Mutations in a minibinder against a DUF952 domain-containing protein

Target sequence: MIFHIVALTDWTAAPELPYAPASLDSEGFVHCSADRATALAITEAYYRDTPGTLLTVELDEGALTSEVRREGESGGLYPHVHGPLNRGAVVRVWEVVRTPGTPATWEPWQSGDRRAPHGSEEPGAADFS

Starting binder sequence: QSEAERLIEEFTALVRRERSPEAEIPIFLEYRKKLPPSALNRLIDRFRALAREFSPNPARYFQ

In silico complex, binder last:
Amino acid sequence: MIFHIVALTDWTAAPELPYAPASLDSEGFVHCSADRATALAITEAYYRDTPGTLLTVELDEGALTSEVRREGESGGLYPHVHGPLNRGAVVRVWEVVRTPGTPATWEPWQSGDRRAPHGSEEPGAADFS
Amino acid sequence: QSEAERLIEEFTALVRRERSPEAEIPIFLEYRKKLPPSALNRLIDRFRALAREFSPNPARYFQ
């Protein structure tokens, strides 16, 4: 599994398309973390004060349609995905919890977490999530 | 003072020497393991301050 940190507003801005962050245009790849500890450390350093709901998206690397490379000296910690993230590769979505005075942690995200009950059973309803 | 204070200052010196956002993450994780739980918030506060010192624009890490 690899992990991507993203604002809820960015993740849900175009839910019918593969996720394509600005780093694809500027760097040619999507930044991911190889494990939970690395993702949380990045959160503490760079995203603790980011306004709004922050997510960590857990991806099955084998289900990604874009190439994953572990490049450079730190490539073992920072997988690079050379293309958009297909949403079918998502296995879990975590909400990043940032409580003052405590280390950041993850909790299941209620709307997108596959461990939470969800779904529409209405015939003819369109789901654009 | 404490061993925790000494370790946090050692951590600070190492991160400042490296001056690399990619390199400071594994240093932080190593020192997090060395410290008691009572000192973790101090280490985290120091780490955040150092990250802002070297990368004042958090957009650099859009991961």
């Amino acid at each position: 599994m690899i992990f991507h940190i993203v604002a809820l507003t960015d993740w849900t801005a175009a839910p019918e398309l593969p996720y394509a962050p600005a780093s694809l245009d500027s760097e040619g790849f999507v930044h991911c973390s190889a494990d939970r500890a690395t993702a949380l450390a990045i959160t503490e350093a760079y995203y603790r004060d980011t306004p709004g709901t922050l997510l960590t998206v857990e991806l099955d690397e084998g289900a990604l349609t874009s190439e994953v490379r572990r490049e450079g000296e730190s490539g073992g910690l920072y997988p690079h995905v050379h293309g958009p993230l297909n949403r079918g590769a998502v296995v879990r979505v975590w909400e990043v919890v940032r409580t003052p005075g405590t280390p950041a942690t993850w909790e299941p995200w209620q709307s997108g977490d596959r461990r939470a009950p969800h779904g529409s059973e209405e015939p003819g309803a369109a789901d654009f999530s | 003072q404490s061993e925790a204070e000494r370790l946090i200052e050692e951590f600070t010196a190492l991160v400042r020497r490296e001056r690399s956002p990619e390199a400071e993450i594994p240093i932080f994780l190593e020192y997090r393991k060395k410290l008691p739980p009572s000192a973790l918030n101090r280490l985290i506060d120091r780490f955040r301050a150092l990250a802002r010192e070297f990368s004042p624009n958090p957009a650099r890490y859009f991961q």

All structures and binding changes described here are computed predictions, not measurements.

1. The first mutant is F47Y+A51S. In the starting binder, which is the initial incumbent, Phe47 and Ala51 of helix 3 both rest on target Ala45, and Ala51 also meets target Tyr46. The mutant is predicted to bind worse. Both new residues keep these contacts, and Ser51 adds a hydrogen bond to the Ala45 backbone. Placing hydroxyl groups against a largely nonpolar patch may cost more in desolvation than that bond returns.

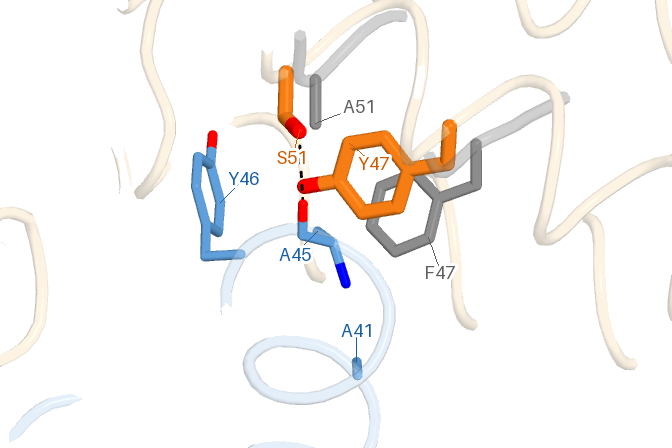
F47Y and A51S near target Ala41, Ala45 and Tyr46, with old side chains in gray, new ones in orange and target residues in blue. Dashes in these pictures mark polar contacts in a single prediction; only those that persist from model to model count as bonds in the text.

2. R48Y+F62K replaces helix 3 Arg48, which lies against target Glu44, Ala45 and the like-charged target Arg48, and tail residue Phe62, which grazes target Tyr47. This is a much poorer predicted binder. It has no reliable modelled placement, so contacts cannot show whether either mutation is chiefly responsible.

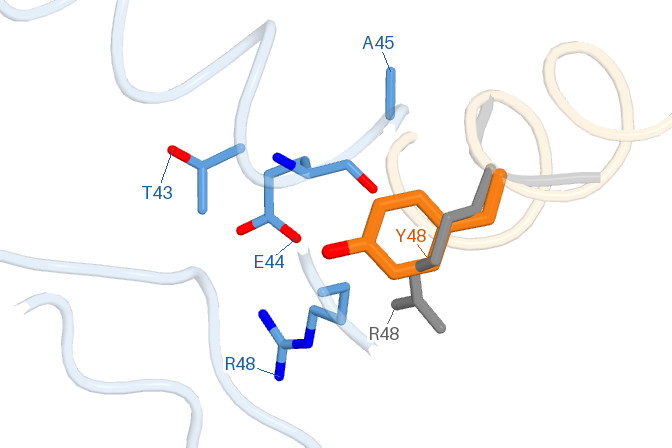
R48Y overlaid on the earlier pose, beside target Thr43, Glu44, Ala45 and Arg48.

3. In E22D+Q63H, the outgoing Glu22 of helix 2 packs against target Tyr78 and makes a backbone hydrogen bond to it, while terminal Gln63 brushes several target residues, including His31 and Tyr47. The mutant is predicted to bind worse. His63 forms backbone hydrogen bonds with target Ser23, but Asp22 only skims target Ser74 and Tyr78, and binder Leu29 leaves target Ala41. The shorter aspartate may weaken the hold of helix 2.

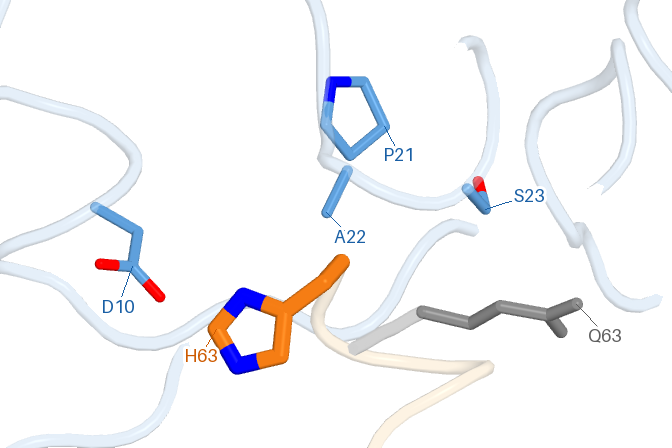
Q63H with target Asp10, Pro21, Ala22 and Ser23, the old binder overlaid on the new pose.

4. P21R+P58L removes two prolines: Pro21 in helix 2 has marginal contact with target Tyr46, and Pro58 in the C-terminal loop packs against it. The result is a poorer predicted binder. The replacements make much the same contacts, and binder Glu22 and Tyr61 gain packing on target Ser74 and His31, respectively. Contacts do not explain the decline, although losing proline's backbone rigidity could contribute.

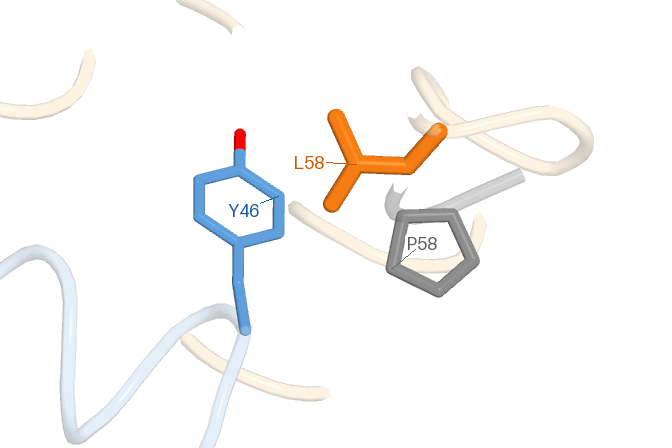
P58L beside target Tyr46, the old binder overlaid on the new pose.

5. A51L+F62L alters Ala51, which sits on target Ala45 and Tyr46, and Phe62, which lightly touches target Tyr47. This pair is predicted to bind worse than the incumbent. Leu51 retains both partners, but Leu62 has no stable target contact and binder Glu22 loses its packing and hydrogen bond with target Tyr78. That distant loss suggests a subtle change in how the binder sits.

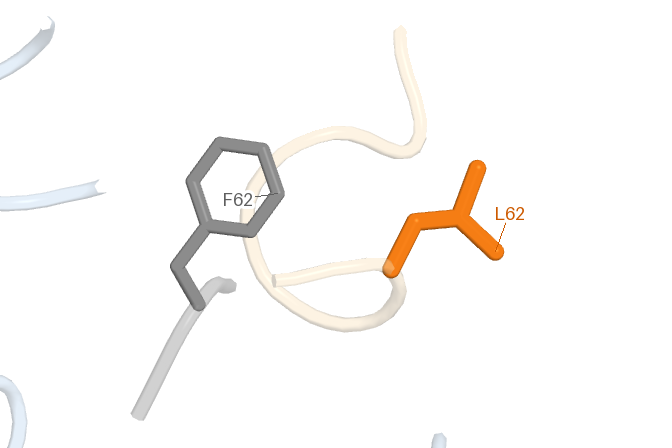
F62L, with the old binder overlaid on the new pose and no target residue near enough to draw.

6. A51I+P56R again changes Ala51, over target Ala45 and Tyr46, together with loop residue Pro56, which has no consistent target contact. The mutant is predicted to bind better and becomes the incumbent. Ile51 covers the same two residues, and Arg56 packs against and hydrogen-bonds to Tyr46, although binder Arg52 loses its salt bridge to target Asp49. Fuller coverage of Tyr46 plausibly explains the gain. Since leucine at 51 appeared in a poorer mutant, extra bulk is no guarantee; isoleucine's shape, the arginine or both may matter.

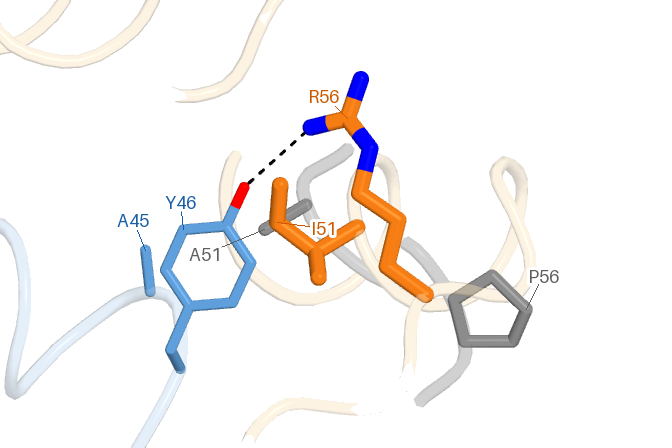
A51I and P56R beside target Ala45 and Tyr46.

7. F28M+Y61A replaces two aromatic residues. Phe28 in helix 2 lies on target Ala41, and Tyr61 in the tail packs against target Tyr46 and makes a backbone hydrogen bond to target Tyr47. The mutant is predicted to bind far worse. Ala61 preserves both interactions, but Met28 scarcely reaches Ala41, and binder Leu40 loses target Pro103. A flexible methionine probably covers the small alanine less well than a flat ring does, though losing the tyrosine ring may also count.

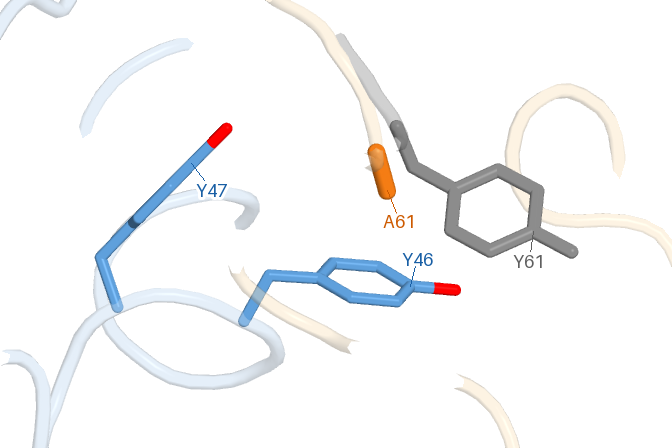
Y61A beside target Tyr46 and Tyr47.

8. F28M+L40D changes Phe28, on target Ala41, and helix 3 Leu40, on target Pro103. It is a far poorer predicted binder, and its position on the target is uncertain. The recurrence of F28M casts suspicion on that mutation, but exchanging a nonpolar contact for a charge at 40 could also contribute.

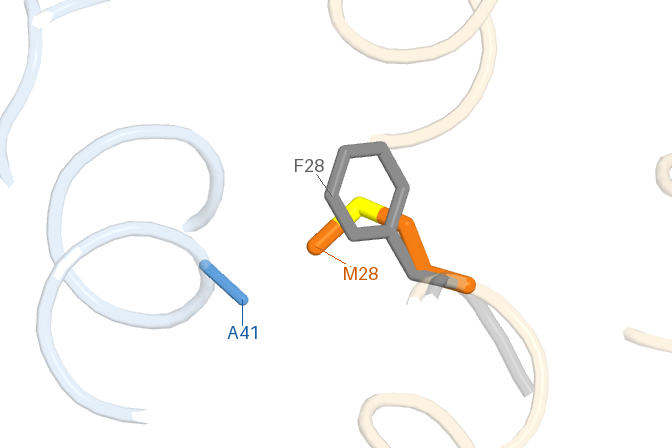
F28M beside target Ala41.

9. In P21F+Q63E, the original Pro21 grazes target Tyr46 and Tyr78, and Gln63 makes backbone hydrogen bonds with target Ser23 and His31. This mutant is predicted to bind much worse. Phe21 packs against both tyrosines, but Glu63 comes near target Asp10. Binder Tyr61 shifts from target Tyr46 and Tyr47 to His31, and binder Glu22 loses its hydrogen bond to Tyr78. Charge repulsion and a displaced tail may outweigh the added aromatic packing.

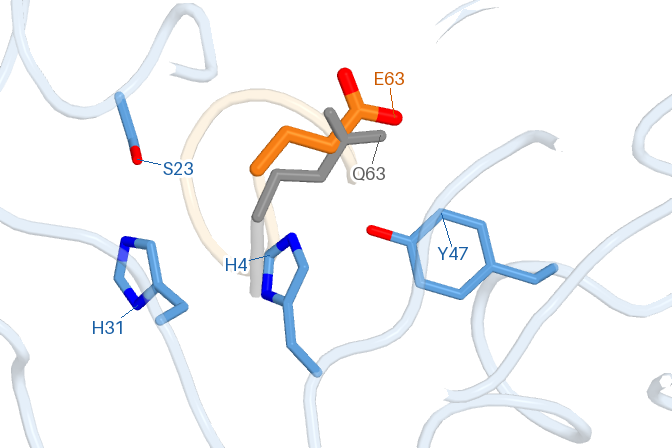
Q63E among target His4, Ser23, His31 and Tyr47.

10. I44E+I51E replaces two helix 3 isoleucines: Ile44 packs against target Glu44 and Pro103, and Ile51 against target Ala45 and Tyr46. The outcome is a much poorer predicted binder. No dependable binding arrangement emerges. Burying two carboxylates, one beside the target's own glutamate, is likely to be costly.

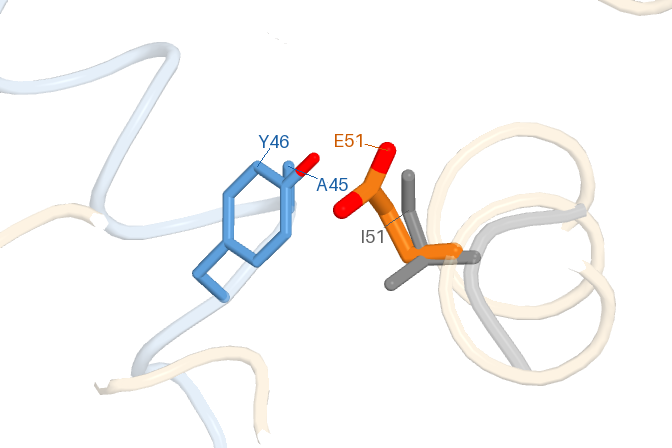
I51E overlaid on the earlier pose, beside target Ala45 and Tyr46.

11. E22Y+P58F alters Glu22, the partner of target Tyr78, and Pro58, which packs on target Tyr46 and makes a backbone hydrogen bond to target Tyr47. The mutant is predicted to bind worse. Tyr22 keeps the Tyr78 interactions and adds target Ser74, while Phe58 lies against Tyr46 and Tyr47. However, binder Tyr61 again trades those two residues for target His31, suggesting that the larger rings rearrange the tail unfavorably.

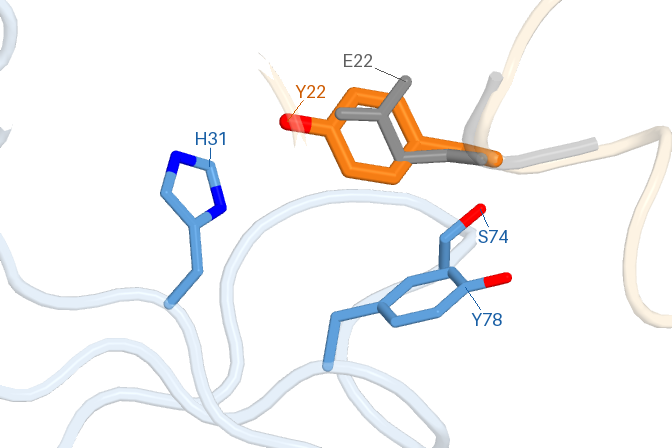
E22Y with target His31, Ser74 and Tyr78.

12. L40D+N41M changes neighbors in helix 3. Leu40 rests on target Pro103, and Asn41 hydrogen-bonds to the backbone of target Gly101. The mutant is a better predicted binder and takes over as the incumbent. Asp40 keeps only slight contact with Pro103, whereas Met41 extends along target Gly101, Thr102 and Pro103. Its long nonpolar side chain may serve this loop better than the hydrogen bond did, although neither mutation is tested alone. Aspartate is evidently tolerated at 40 here, which points further toward F28M as the problem in mutant 8.

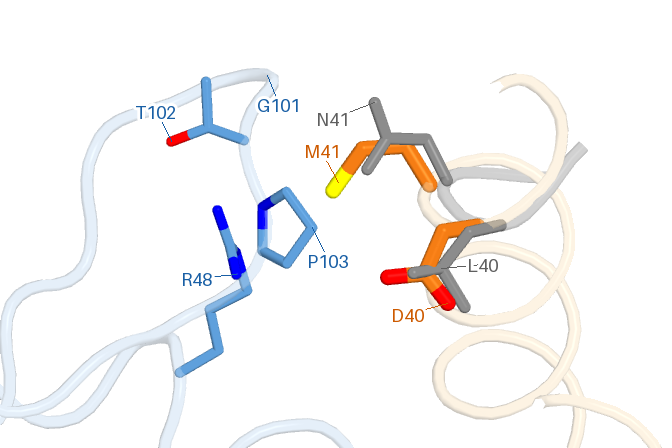
L40D and N41M near target Arg48, Gly101, Thr102 and Pro103.

13. P26K+Y61A replaces helix 2 Pro26, which sits on target Leu77, and Tyr61, which engages target Tyr46 and Tyr47. It is predicted to bind far worse. Lys26 only brushes target Ser74 and Tyr78, and Ala61 makes a backbone hydrogen bond to target His31 instead. Some new contacts appear, but binder Leu29 loses target Ala37, and binder Ile44 loses target Glu44 and Pro103. Removing two nonpolar supports seems to unsettle both helices.

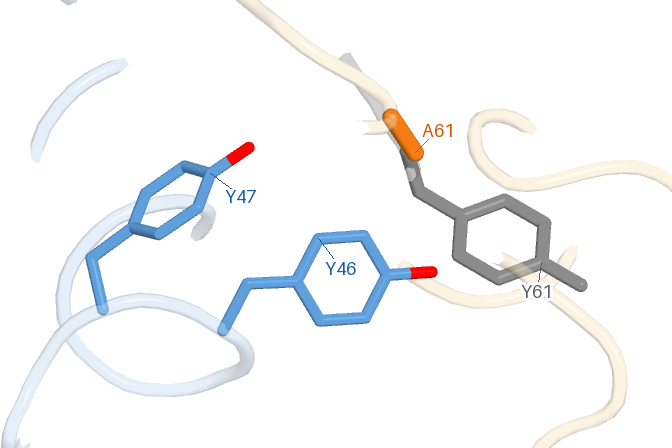
Y61A shown with target Tyr46 and Tyr47.

14. R56M+P58Y modifies the loop at Arg56, which now only grazes target Tyr46, and Pro58, which packs against it. This is a far poorer predicted binder than the incumbent. Tyr58 stays on Tyr46, but Met56 makes no lasting contact, the binder shifts, and its Phe62 loses target Ile42, Tyr46 and Tyr78. The original loop residues may help to position the tail.

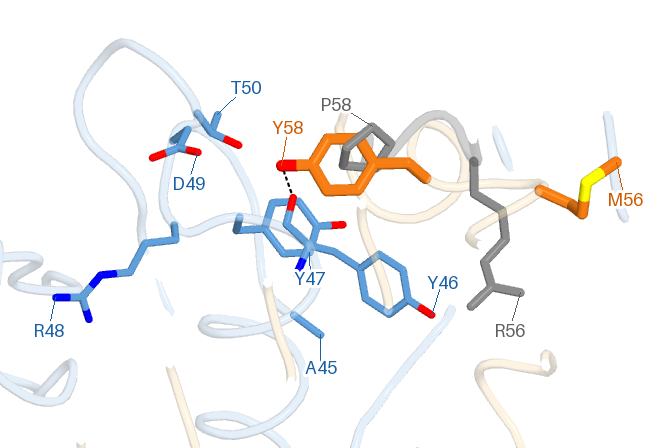
R56M and P58Y beside the target stretch from Ala45 to Thr50.

15. In D40R+I51L, the outgoing Asp40 lightly touches target Pro103, and Ile51 packs against target Tyr46. The mutant is predicted to bind much worse. Arg40 remains peripheral and Leu51 meets target Ala45 and Tyr46, but binder Glu22 loses target Tyr78 and binder Tyr61 loses Tyr46. The same Tyr78 loss accompanied leucine in mutant 5, suggesting that its shape disturbs the fit, though the charge reversal at 40 may contribute.

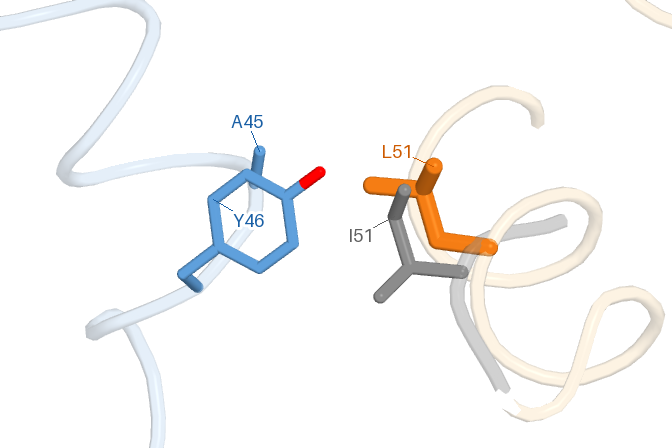
I51L beside target Ala45 and Tyr46.

16. I25F+P58L replaces helix 2 Ile25, which nestles against target Ala41 and Ile42, and Pro58, on target Tyr46. It is a much poorer predicted binder, and no trustworthy pose is obtained. P58L still allowed a defined complex in mutant 4, so crowding by the phenylalanine is the likelier cause.

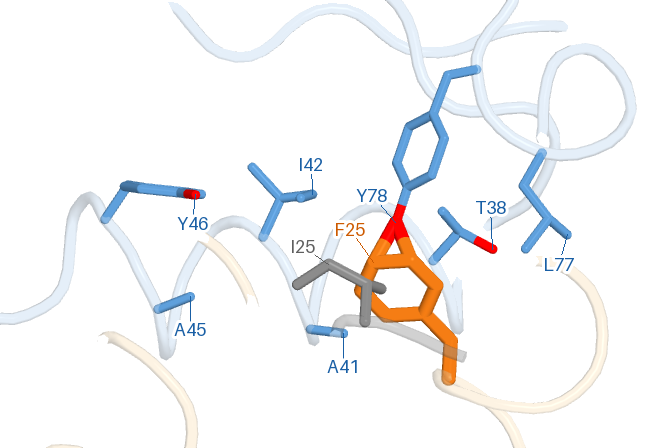
I25F among target Thr38, Ala41, Ile42, Ala45, Tyr46, Leu77 and Tyr78.

The best design overall is mutant 12, which carries L40D+N41M+A51I+P56R. It is predicted to bind far better than the starting binder, and its interface is modelled with confidence.

Final binder sequence: QSEAERLIEEFTALVRRERSPEAEIPIFLEYRKKLPPSADMRLIDRFRALIREFSRNPARYFQ

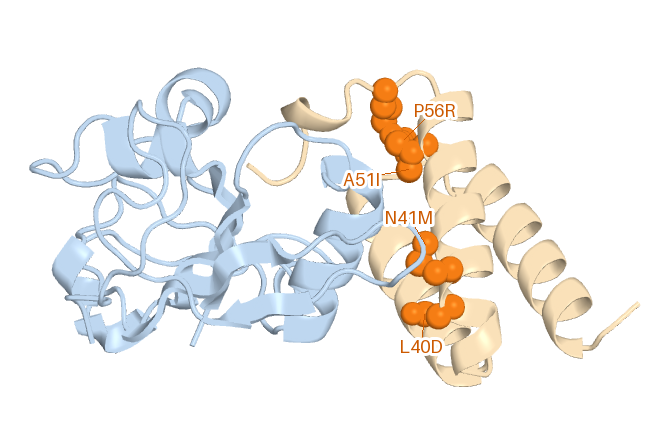
The final complex, with the target in pale blue, the binder in pale orange and side chains that differ from the start as orange spheres.

The predictions favor close nonpolar coverage of the target helix from Ala37 to Tyr46. Binder Ile25, Phe28 and Leu29 cover target Ala41 and its neighbors, while Ile44, Phe47 and Ile51 cover target Glu44, Ala45 and Tyr46. At the edges, the preferred design places a long nonpolar Met41 along target Gly101 to Pro103, Pro26 on target Leu77, Glu22 on target Tyr78, and Arg48 in a salt bridge with target Asp49. Target Tyr46 is a hub, receiving a hydrogen bond from binder Glu24 and packing from Pro58 and the aromatic Tyr61 and Phe62, with Arg56 nearby.

Because the mutations come in pairs, preferences at single positions remain inferences. The predictions argue against polar or acidic side chains at 44 and 51, leucine at 51, a bulky ring at 25, loss of the rings at 28, 61 or 62, replacement of Pro58, and an acidic side chain at 63 near target Asp10. Added contacts appear to be of little value when they displace the tail or loosen the hold on target Tyr78.